Student: Which two proteins are we looking at?

Tutor: The target is the epsilon chain of ATP synthase from Actinomycetes, part of the rotor of the enzyme that makes ATP; the sequence here may be only one domain of it.
Target sequence: MALTVQIVGPDRTLWSGDAASVSVPAADGVLGILPGRQPVLAVLRPGKVTISQSGGASESVDIQGGFVSFDDDDVMIVVDEQDERRADNAEAAVEH
The binder is a nanobody of 122 residues, with residues counted straight along the chain rather than by an antibody numbering scheme.
Starting nanobody: QVQLAESGGGLVQAGGSLRLSCAASGRISDFFFMGWFRQAPGKERDFVAGITISSDKTYYADSVKGRFTITRDNYKNTLYLQMDSLKPEDTAVYYCKGIKATDGGIQPTSVWGQGTLVTVSS

Predicted structure:
Amino acid sequence: MALTVQIVGPDRTLWSGDAASVSVPAADGVLGILPGRQPVLAVLRPGKVTISQSGGASESVDIQGGFVSFDDDDVMIVVDEQDERRADNAEAAVEH
Amino acid sequence: QVQLAESGGGLVQAGGSLRLSCAASGRISDFFFMGWFRQAPGKERDFVAGITISSDKTYYADSVKGRFTITRDNYKNTLYLQMDSLKPEDTAVYYCKGIKATDGGIQPTSVWGQGTLVTVSS
């Protein structure tokens, strides 16, 4: 089972796809989101959103704030302004 | 228990326009965020456009920016999606979603409409 993830800014989608897990910089600390987790709505502080795949690859998106909404295995992260995207941040060798 | 009902879908030629409406059974000012999503056959439900209700900030997917416009009318408790310059790849069932925080603001309640079909012929 996988998460459907979208990270959206005012002008564009910053990241979209499936993921095994997502970590977000919530006000209380890093919040981990896995399939089947209870619904959550949280305000995000500056930090990294980390998107992890089942094969071990991960990507991150730096954000300056926003919120996350999670339910029904759908993760939607809405960011306040366009952040620099780390499109080349693949940590593990994953063929797809 | 607020309900959302979409309307305005239908068949349209490529290059045409449609306006979707999402009528709420309660006040949309009670939502934190509202948006439009779409699901094409065999695909996952994708984000289209959204708006934060308190700040009126708008958000668009790359594929629709410049062609679609999200608006709302708090008086009529209705969210709109104006779709211009429609393309065959815009064919999908379009869903309205609202996100309310529950009493302490910790757990969301997501509300979905039933969906309205948009078909764009080439």
């Amino acid at each position: 089972m996988a998460l459907t993830v979208q990270i959206v800014g005012p002008d564009r989608t910053l990241w979209s796809g499936d993921a095994a897990s997502v970590s977000v910089p919530a006000a209380d600390g890093v919040l981990g989101i896995l399939p089947g987790r209870q619904p959550v709505l949280a305000v995000l502080r500056p930090g990294k959103v980390t998107i992890s795949q089942s094969g071990g690859a991960s990507e991150s998106v730096d954000i300056q704030g926003g919120f996350v909404s999670f339910d029904d295995d759908d993760v939607m992260i809405v960011v306040d302004e366009q952040d620099e995207r780390r499109a080349d941040n693949a940590e593990a060798a994953v063929e797809h | 228990q607020v309900q959302l009902a979409e309307s305005g879908g239908g068949l349209v030629q490529a290059g045409g326009s449609l306006r979707l409406s999402c009528a709420a059974s309660g006040r949309i000012s009670d939502f934190f965020f509202m948006g439009w999503f779409r699901q094409a056959p065999g695909k996952e439900r994708d984000f289209v456009a959204g708006i934060t209700i308190s700040s009126d900030k708008t958000y668009y997917a790359d594929s629709v920016k410049g062609r679609f416009t999200i608006t709302r009318d708090n008086y009529k408790n209705t969210l709109y999606l104006q779709m211009d310059s429609l393309k065959p790849e815009d064919t999908a069932v379009y869903y309205c979603k609202g996100i309310k925080a529950t009493d302490g603001g910790i757990q969301p309640t997501s509300v979905w409409g039933q969906g309205t079909l948009v078909t764009v012929s080439s």

Student: Where does the nanobody sit, and how do we know?

Tutor: Structures and rankings alike are computed here, not measured, so whether any of these designs really binds is unknown. In the model, the site is a strand-rich face of the target. Its greasy part includes L41, F67, M76 and V78; around that lie acidic residues, among them D11, D71, D74 and D80. From the binder, F32 and F33 in CDR1 cover L41, F67, M76 and V78. In CDR2, Y59 lies against V8, G9, P10 and V78, while K57 pairs with D80. In CDR3, I99 and P108 meet the L41 area, K97 forms a salt bridge with D71, and S110 hydrogen-bonds to D71. Framework residues F37, F47, D62 and K65 fill in the edge.

Student: Take F32M first, in CDR1. How does that variant do against the starting design?

Tutor: It ranks lower, so the starting design remains the parent. F32 rests on the target's L41 and F67, and the model gives no dependable placement for M32. Methionine is still hydrophobic but lacks the aromatic ring, which may cost some of that contact.

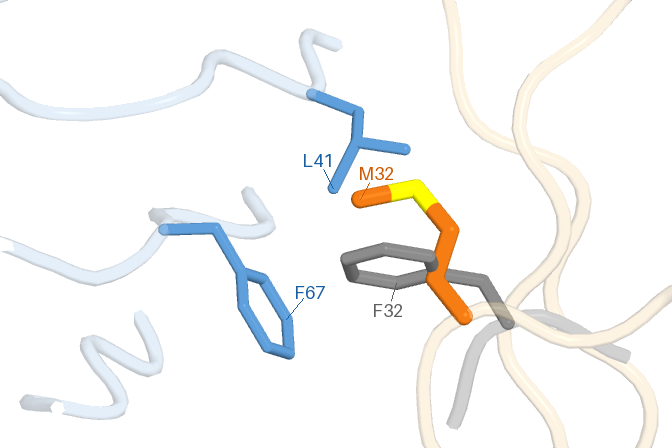
Close-up of F32M, with the old side chain gray, the new one orange and the target's L41 and F67 blue. Throughout, dashed lines are the polar contacts of just the one model drawn; only those that persist from model to model count as bonds in the text.

Student: What about K57R, in CDR2?

Tutor: Predicted binding is about unchanged, and the parent stays as it is. K57 makes a salt bridge with the target's D80 and its side chain also hydrogen-bonds to D80's backbone. R57 touches D80 only lightly, and the binder's I99 loses its contact with L41. Both side chains are positively charged, which probably helps explain why the swap is tolerated beside an acid.

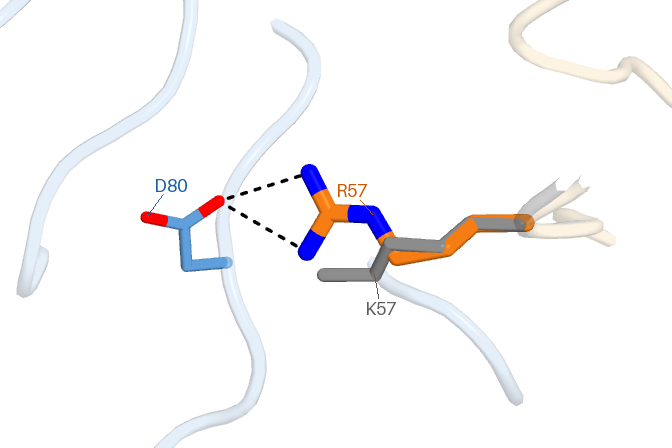
Close-up of K57R beside the target's D80.

Student: Now a variant with four mutations: Y59R+I99Y+P108A+S110R. One is in CDR2 and three are in CDR3.

Tutor: It ranks far lower, and the parent is kept. All four positions touch the target in the parent: Y59 on V8, G9, P10 and V78; I99 on L41; P108 on P39, V40 and L41; S110 through a hydrogen bond to D71. None of the replacements has a reliable modelled position. Putting a charged arginine where tyrosine meets a largely nonpolar patch is a likely problem, but the four changes came together, so the blame can't be assigned.

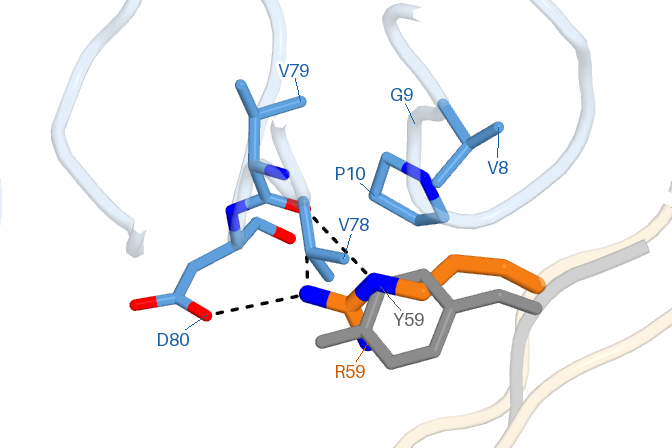
Close-up of Y59R, with the target's V8, G9, P10, V78, V79 and D80.

Student: And F32V+D56G+K57R+T102S?

Tutor: This one is predicted to impair binding, though not as severely as the previous variant, and the parent stands. F32 covers L41 and F67, and K57 holds D80; D56 and T102 have no steady contact to lose. The model settles on no interface for the new side chains. K57R is neutral by itself, so the cost probably lies in the other changes or in the combination. Valine's smaller size at position 32 is one candidate, unproven.

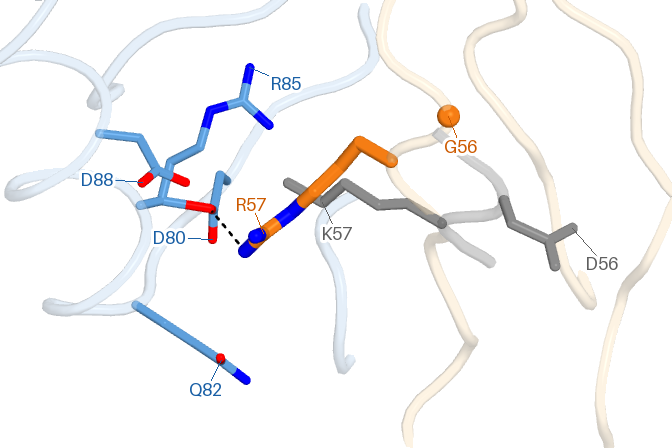
Close-up of K57R and D56G, with the target's D80, Q82, R85 and D88.

Student: Next, F33R+K57V+Y59W+A101L, spread over all three CDRs.

Tutor: It underperforms the parent in silico by a wide margin and is dropped. F33 sits on the target's F67, M76 and V78, K57 pairs with D80, and Y59 covers V8, G9, P10 and V78; A101 has no steady contact. With the mutations, no trustworthy arrangement emerges. Two of them look chemically mismatched: arginine brings charge to a greasy patch, and valine can't form the salt bridge to D80. Their separate shares remain unknown.

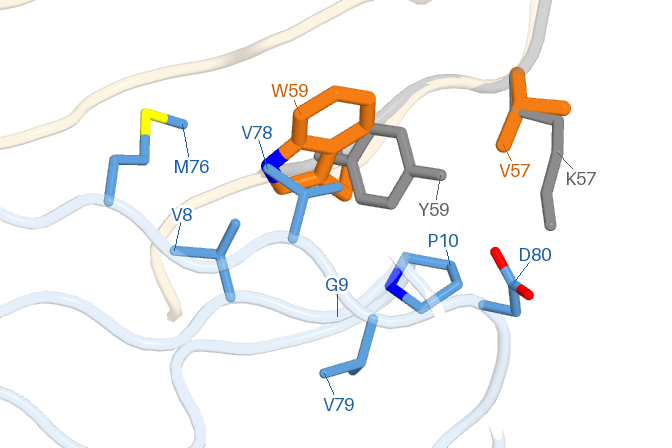
Close-up of Y59W and K57V, the variant laid onto the parent's pose, with the target's V8, G9, P10, M76, V78, V79 and D80.

Student: How about T52G+I99L+G105R+S110D?

Tutor: Predicted binding is far weaker, so nothing is carried forward. In the parent, T52 grazes F67, I99 rests on L41, S110 hydrogen-bonds to D71, and G105 makes no steady contact. None of the new residues can be placed with confidence. S110D would set a negative charge near the target's acidic D71, where repulsion is a plausible cost, but the variant doesn't isolate it.

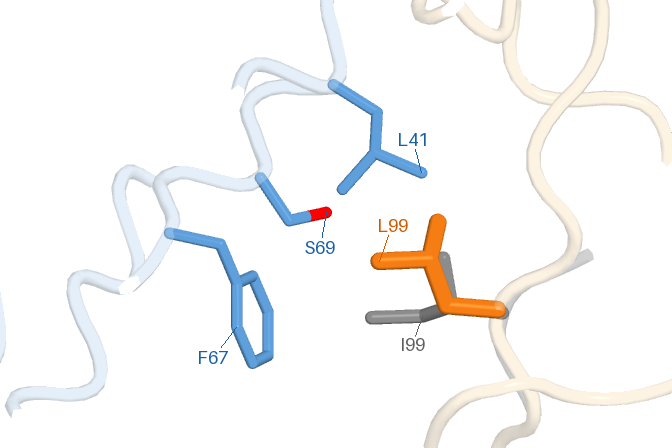
Close-up of I99L, the variant laid onto the parent's pose, with the target's L41, F67 and S69.

Student: Then F32L+F33M+T52K+P108L?

Tutor: Far lower again, and the parent is unchanged. F32 and F33 together cover L41, F67, M76 and V78, P108 lies on P39, V40 and L41, and T52 just reaches F67. The model offers no dependable contacts for the replacements. Both aromatic rings of this CDR1 pair are gone, which may matter, though the changes at 52 and 108 muddy the reading.

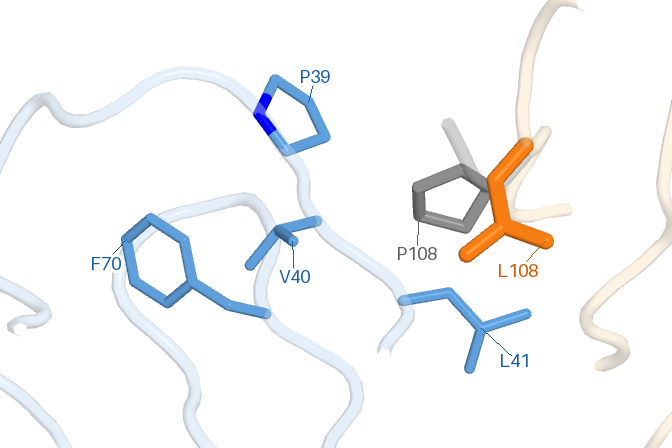
Close-up of P108L, the variant laid onto the parent's pose, with the target's P39, V40, L41 and F70.

Student: Y59W changes a single residue, one aromatic for another. What happens?

Tutor: It is predicted to impair binding badly, and Y59 stays. Because this mutation stands alone, the loss belongs to it. Y59 fits against the target's V8, G9, P10 and V78, while W59 has no settled place there. Tryptophan is larger, so it may not suit the space that tyrosine fills; being aromatic isn't enough.

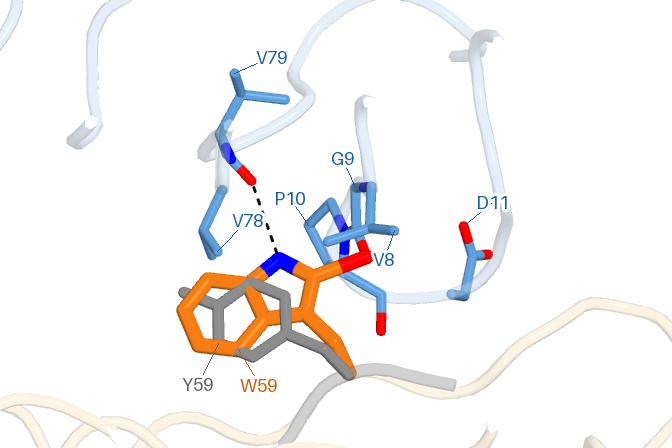
Close-up of Y59W, with the target's V8, G9, P10, D11, V78 and V79.

Student: F33M is also a single mutation, in CDR1.

Tutor: The variant ranks far below the parent, which keeps F33. That phenylalanine lies on F67, M76 and V78, and the model finds no firm position for methionine. Both residues are hydrophobic, so the missing aromatic ring is the likelier culprit.

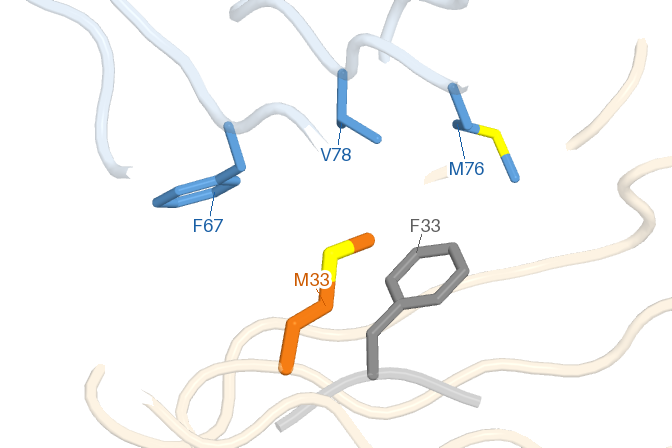
Close-up of F33M, with the target's F67, M76 and V78.

Student: What does F33W+Y59F+K97L+G105R do?

Tutor: It falls far behind the parent, which is retained. F33 and Y59 supply nonpolar contact, K97 forms the salt bridge with the target's D71, and G105 has no steady contact. No reliable interface is modelled after the change. Leucine has no charge to offer D71, a probable cost, but the other three mutations could contribute too.

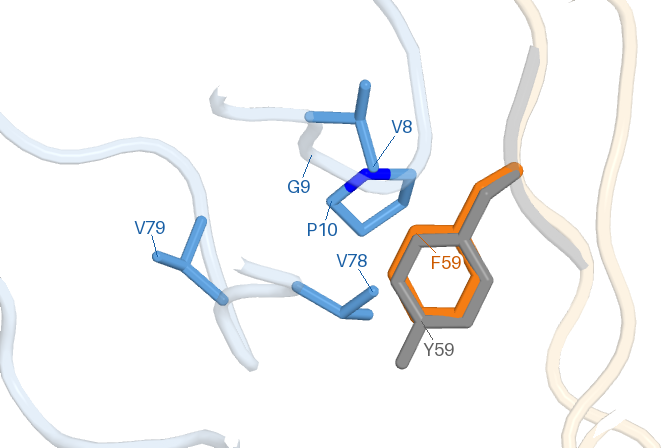
Close-up of Y59F, the variant laid onto the parent's pose, with the target's V8, G9, P10, V78 and V79.

Student: Here is S55D+K57R+I106S+P108A: two changes in CDR2, two in CDR3.

Tutor: It outperforms the parent in silico, so all four mutations are carried forward and this variant becomes the new parent. S106 now forms a backbone-to-backbone hydrogen bond with the target's L41, where I106 only grazed it. A108 makes light contact over a wider stretch, from P39 to L41 and S69 to D71. Q107 gains contact with P39, and I99 moves from L41 to S69. S110 still bonds to D71, now through its backbone rather than its side chain. Y59 loses V8, R57 touches D80 lightly, and D55 has no steady contact. The smaller residues at 106 and 108 may let CDR3 settle closer, but the gain belongs to the set, not to any one member.

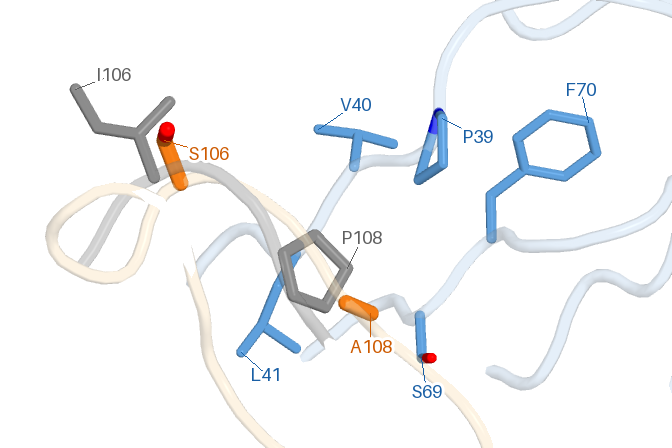
Close-up of P108A and I106S, with the target's P39, V40, L41, S69 and F70.

Student: On that new parent, what does K97G do?

Tutor: Predicted binding is far weaker, and K97 is kept. In this parent the lysine forms its salt bridge with the target's D74, not D71. Glycine has no side chain to carry a charge, so that pairing can't form, and the model finds no dependable interface. As a lone mutation, it points straight at K97.

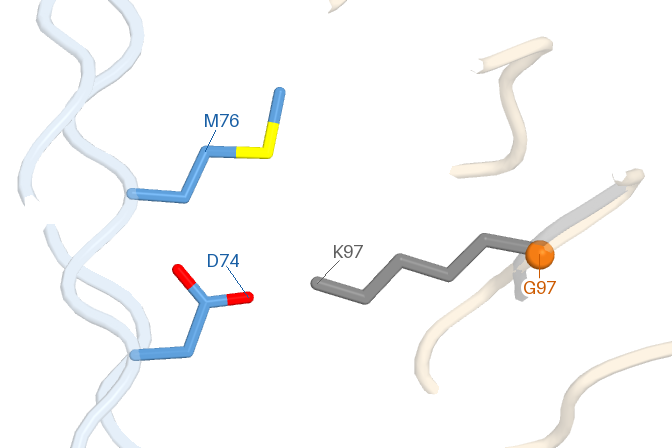
Close-up of K97G, the variant laid onto the parent's pose, with the target's D74 and M76.

Student: And A108Y, at one of the positions that has just changed?

Tutor: It ranks far lower, so A108 remains. The alanine lightly touches P39, V40, L41, S69, F70 and D71, and tyrosine can't be placed there reliably. Its much greater bulk is the likely difficulty.

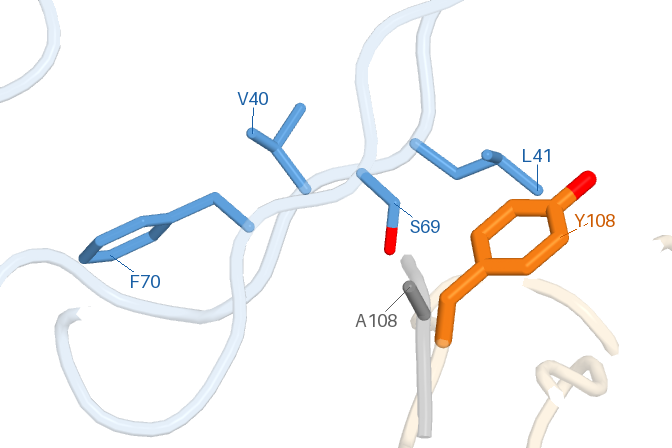
Close-up of A108Y, the variant laid onto the parent's pose, with the target's V40, L41, S69 and F70.

Student: Try F32N+G105M+S106G+S110G.

Tutor: That underperforms by a large margin, and the parent holds. F32 covers L41 and F67, G105 grazes L41, S106 shares a backbone hydrogen bond with L41, and S110 bonds to D71 through its backbone. None of this is confidently recovered. Polar asparagine is a poor match for the greasy spot under F32, though four simultaneous changes leave the cause open.

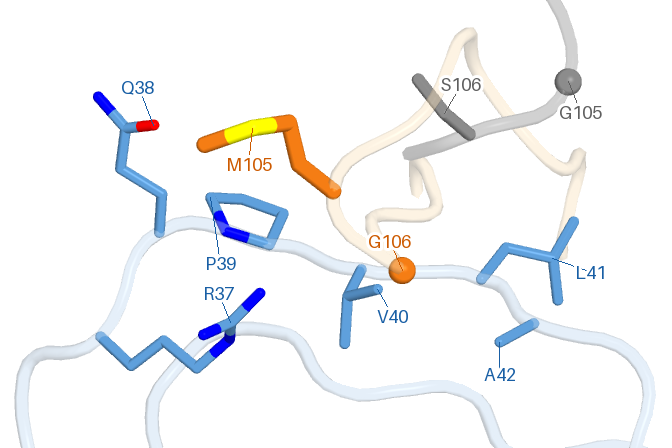
Close-up of S106G and G105M, the variant laid onto the parent's pose, with the target's R37, Q38, P39, V40, L41 and A42.

Student: What about T58V+Y59R+G105R+Q107L?

Tutor: Far weaker predicted binding, and no change to the parent. Y59 meets G9, P10 and V78, Q107 lies on P39, and T58 and G105 only brush P10 and L41. The new side chains have no settled positions. Arginine for tyrosine again puts charge against mostly nonpolar surface, a reasonable suspect but not an isolated one.

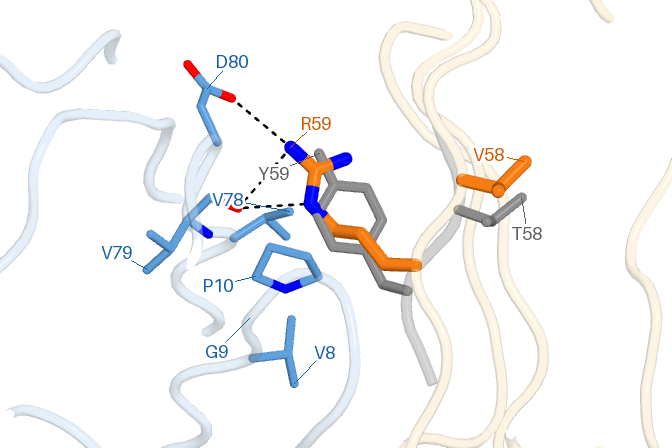
Close-up of Y59R and T58V, with the target's V8, G9, P10, V78, V79 and D80.

Student: F32I returns to CDR1 as a single mutation.

Tutor: This variant ranks higher than the parent and replaces it, so I32 is carried forward. It keeps both of F32's contacts, L41 and F67, and isoleucine's hydrophobic side chain suits them. S110 also regains a side-chain hydrogen bond to D71 alongside its backbone one. The contacts don't show how a change at 32 brings that about, or fully explain the gain.

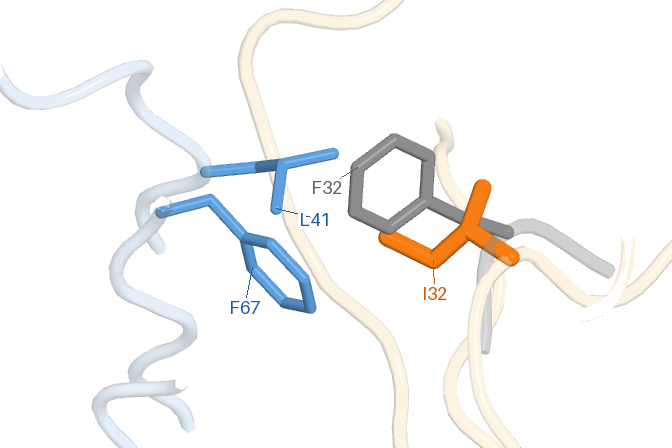
Close-up of F32I, with the target's L41 and F67.

Student: And S110L, in CDR3?

Tutor: It is predicted to impair binding severely, and S110 stays. The serine bonds to the target's D71 through both backbone and side chain. Leucine's nonpolar side chain can't make that second bond, which probably contributes, and the model settles on no interface.

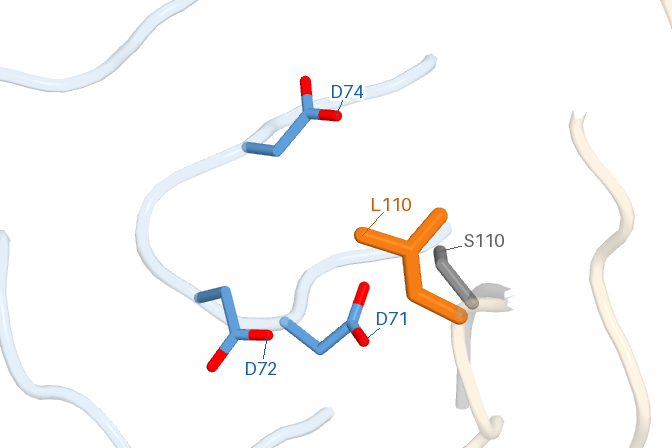
Close-up of S110L, the variant laid onto the parent's pose, with the target's D71, D72 and D74.

Student: So which design is best overall?

Tutor: The one carrying F32I+S55D+K57R+I106S+P108A, which ranks far above the starting nanobody, with a confidently modelled interface.
Final nanobody: QVQLAESGGGLVQAGGSLRLSCAASGRISDFIFMGWFRQAPGKERDFVAGITISDDRTYYADSVKGRFTITRDNYKNTLYLQMDSLKPEDTAVYYCKGIKATDGGSQATSVWGQGTLVTVSS
In it, R57 forms a salt bridge with D80, K97 with D74 and K65 with D11. One blemish remains: the binder's E44 lies close to the target's D18, and both are negative.

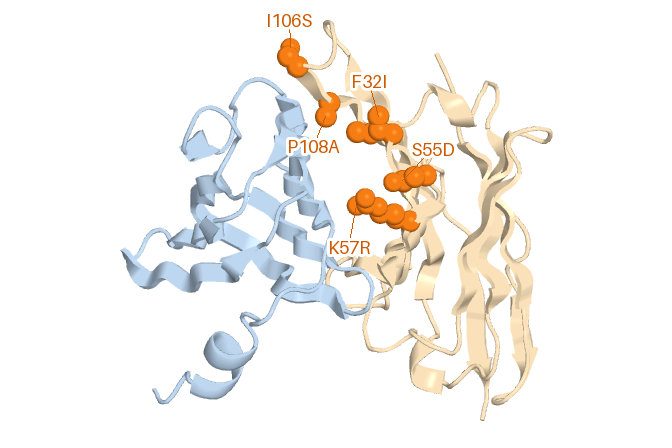
The whole final complex, target pale blue and binder pale orange, with the side chains that differ from the start as orange spheres.

Student: What does this target want from a binder?

Tutor: The predictions favor an aromatic, hydrophobic anchor at 33 over F67, M76 and V78: methionine fails alone, and tryptophan and arginine appear only in failing groups. They favor tyrosine at 59, beside V8, G9, P10 and V78. Tryptophan fails there alone; phenylalanine and arginine fail only in company.

At 32, against L41 and F67, isoleucine is best so far. Methionine ranks lower in the original parent, while valine, leucine and asparagine were never tested alone.

Near the target's acids, positive charge is favored: lysine at 97, since glycine alone is very costly, and lysine or arginine at 57. S110 suits D71; leucine there fails alone, and arginine, aspartate and glycine fail in groups.

In CDR3, small residues at 106 and 108 belong to a successful set, but P108A also appears in a failing one, so alanine is no guarantee. Tyrosine at 108 is clearly disfavored. The pattern to avoid is bulk where CDR3 meets L41, charge on the greasy patch, and loss of the positive partners for the acids.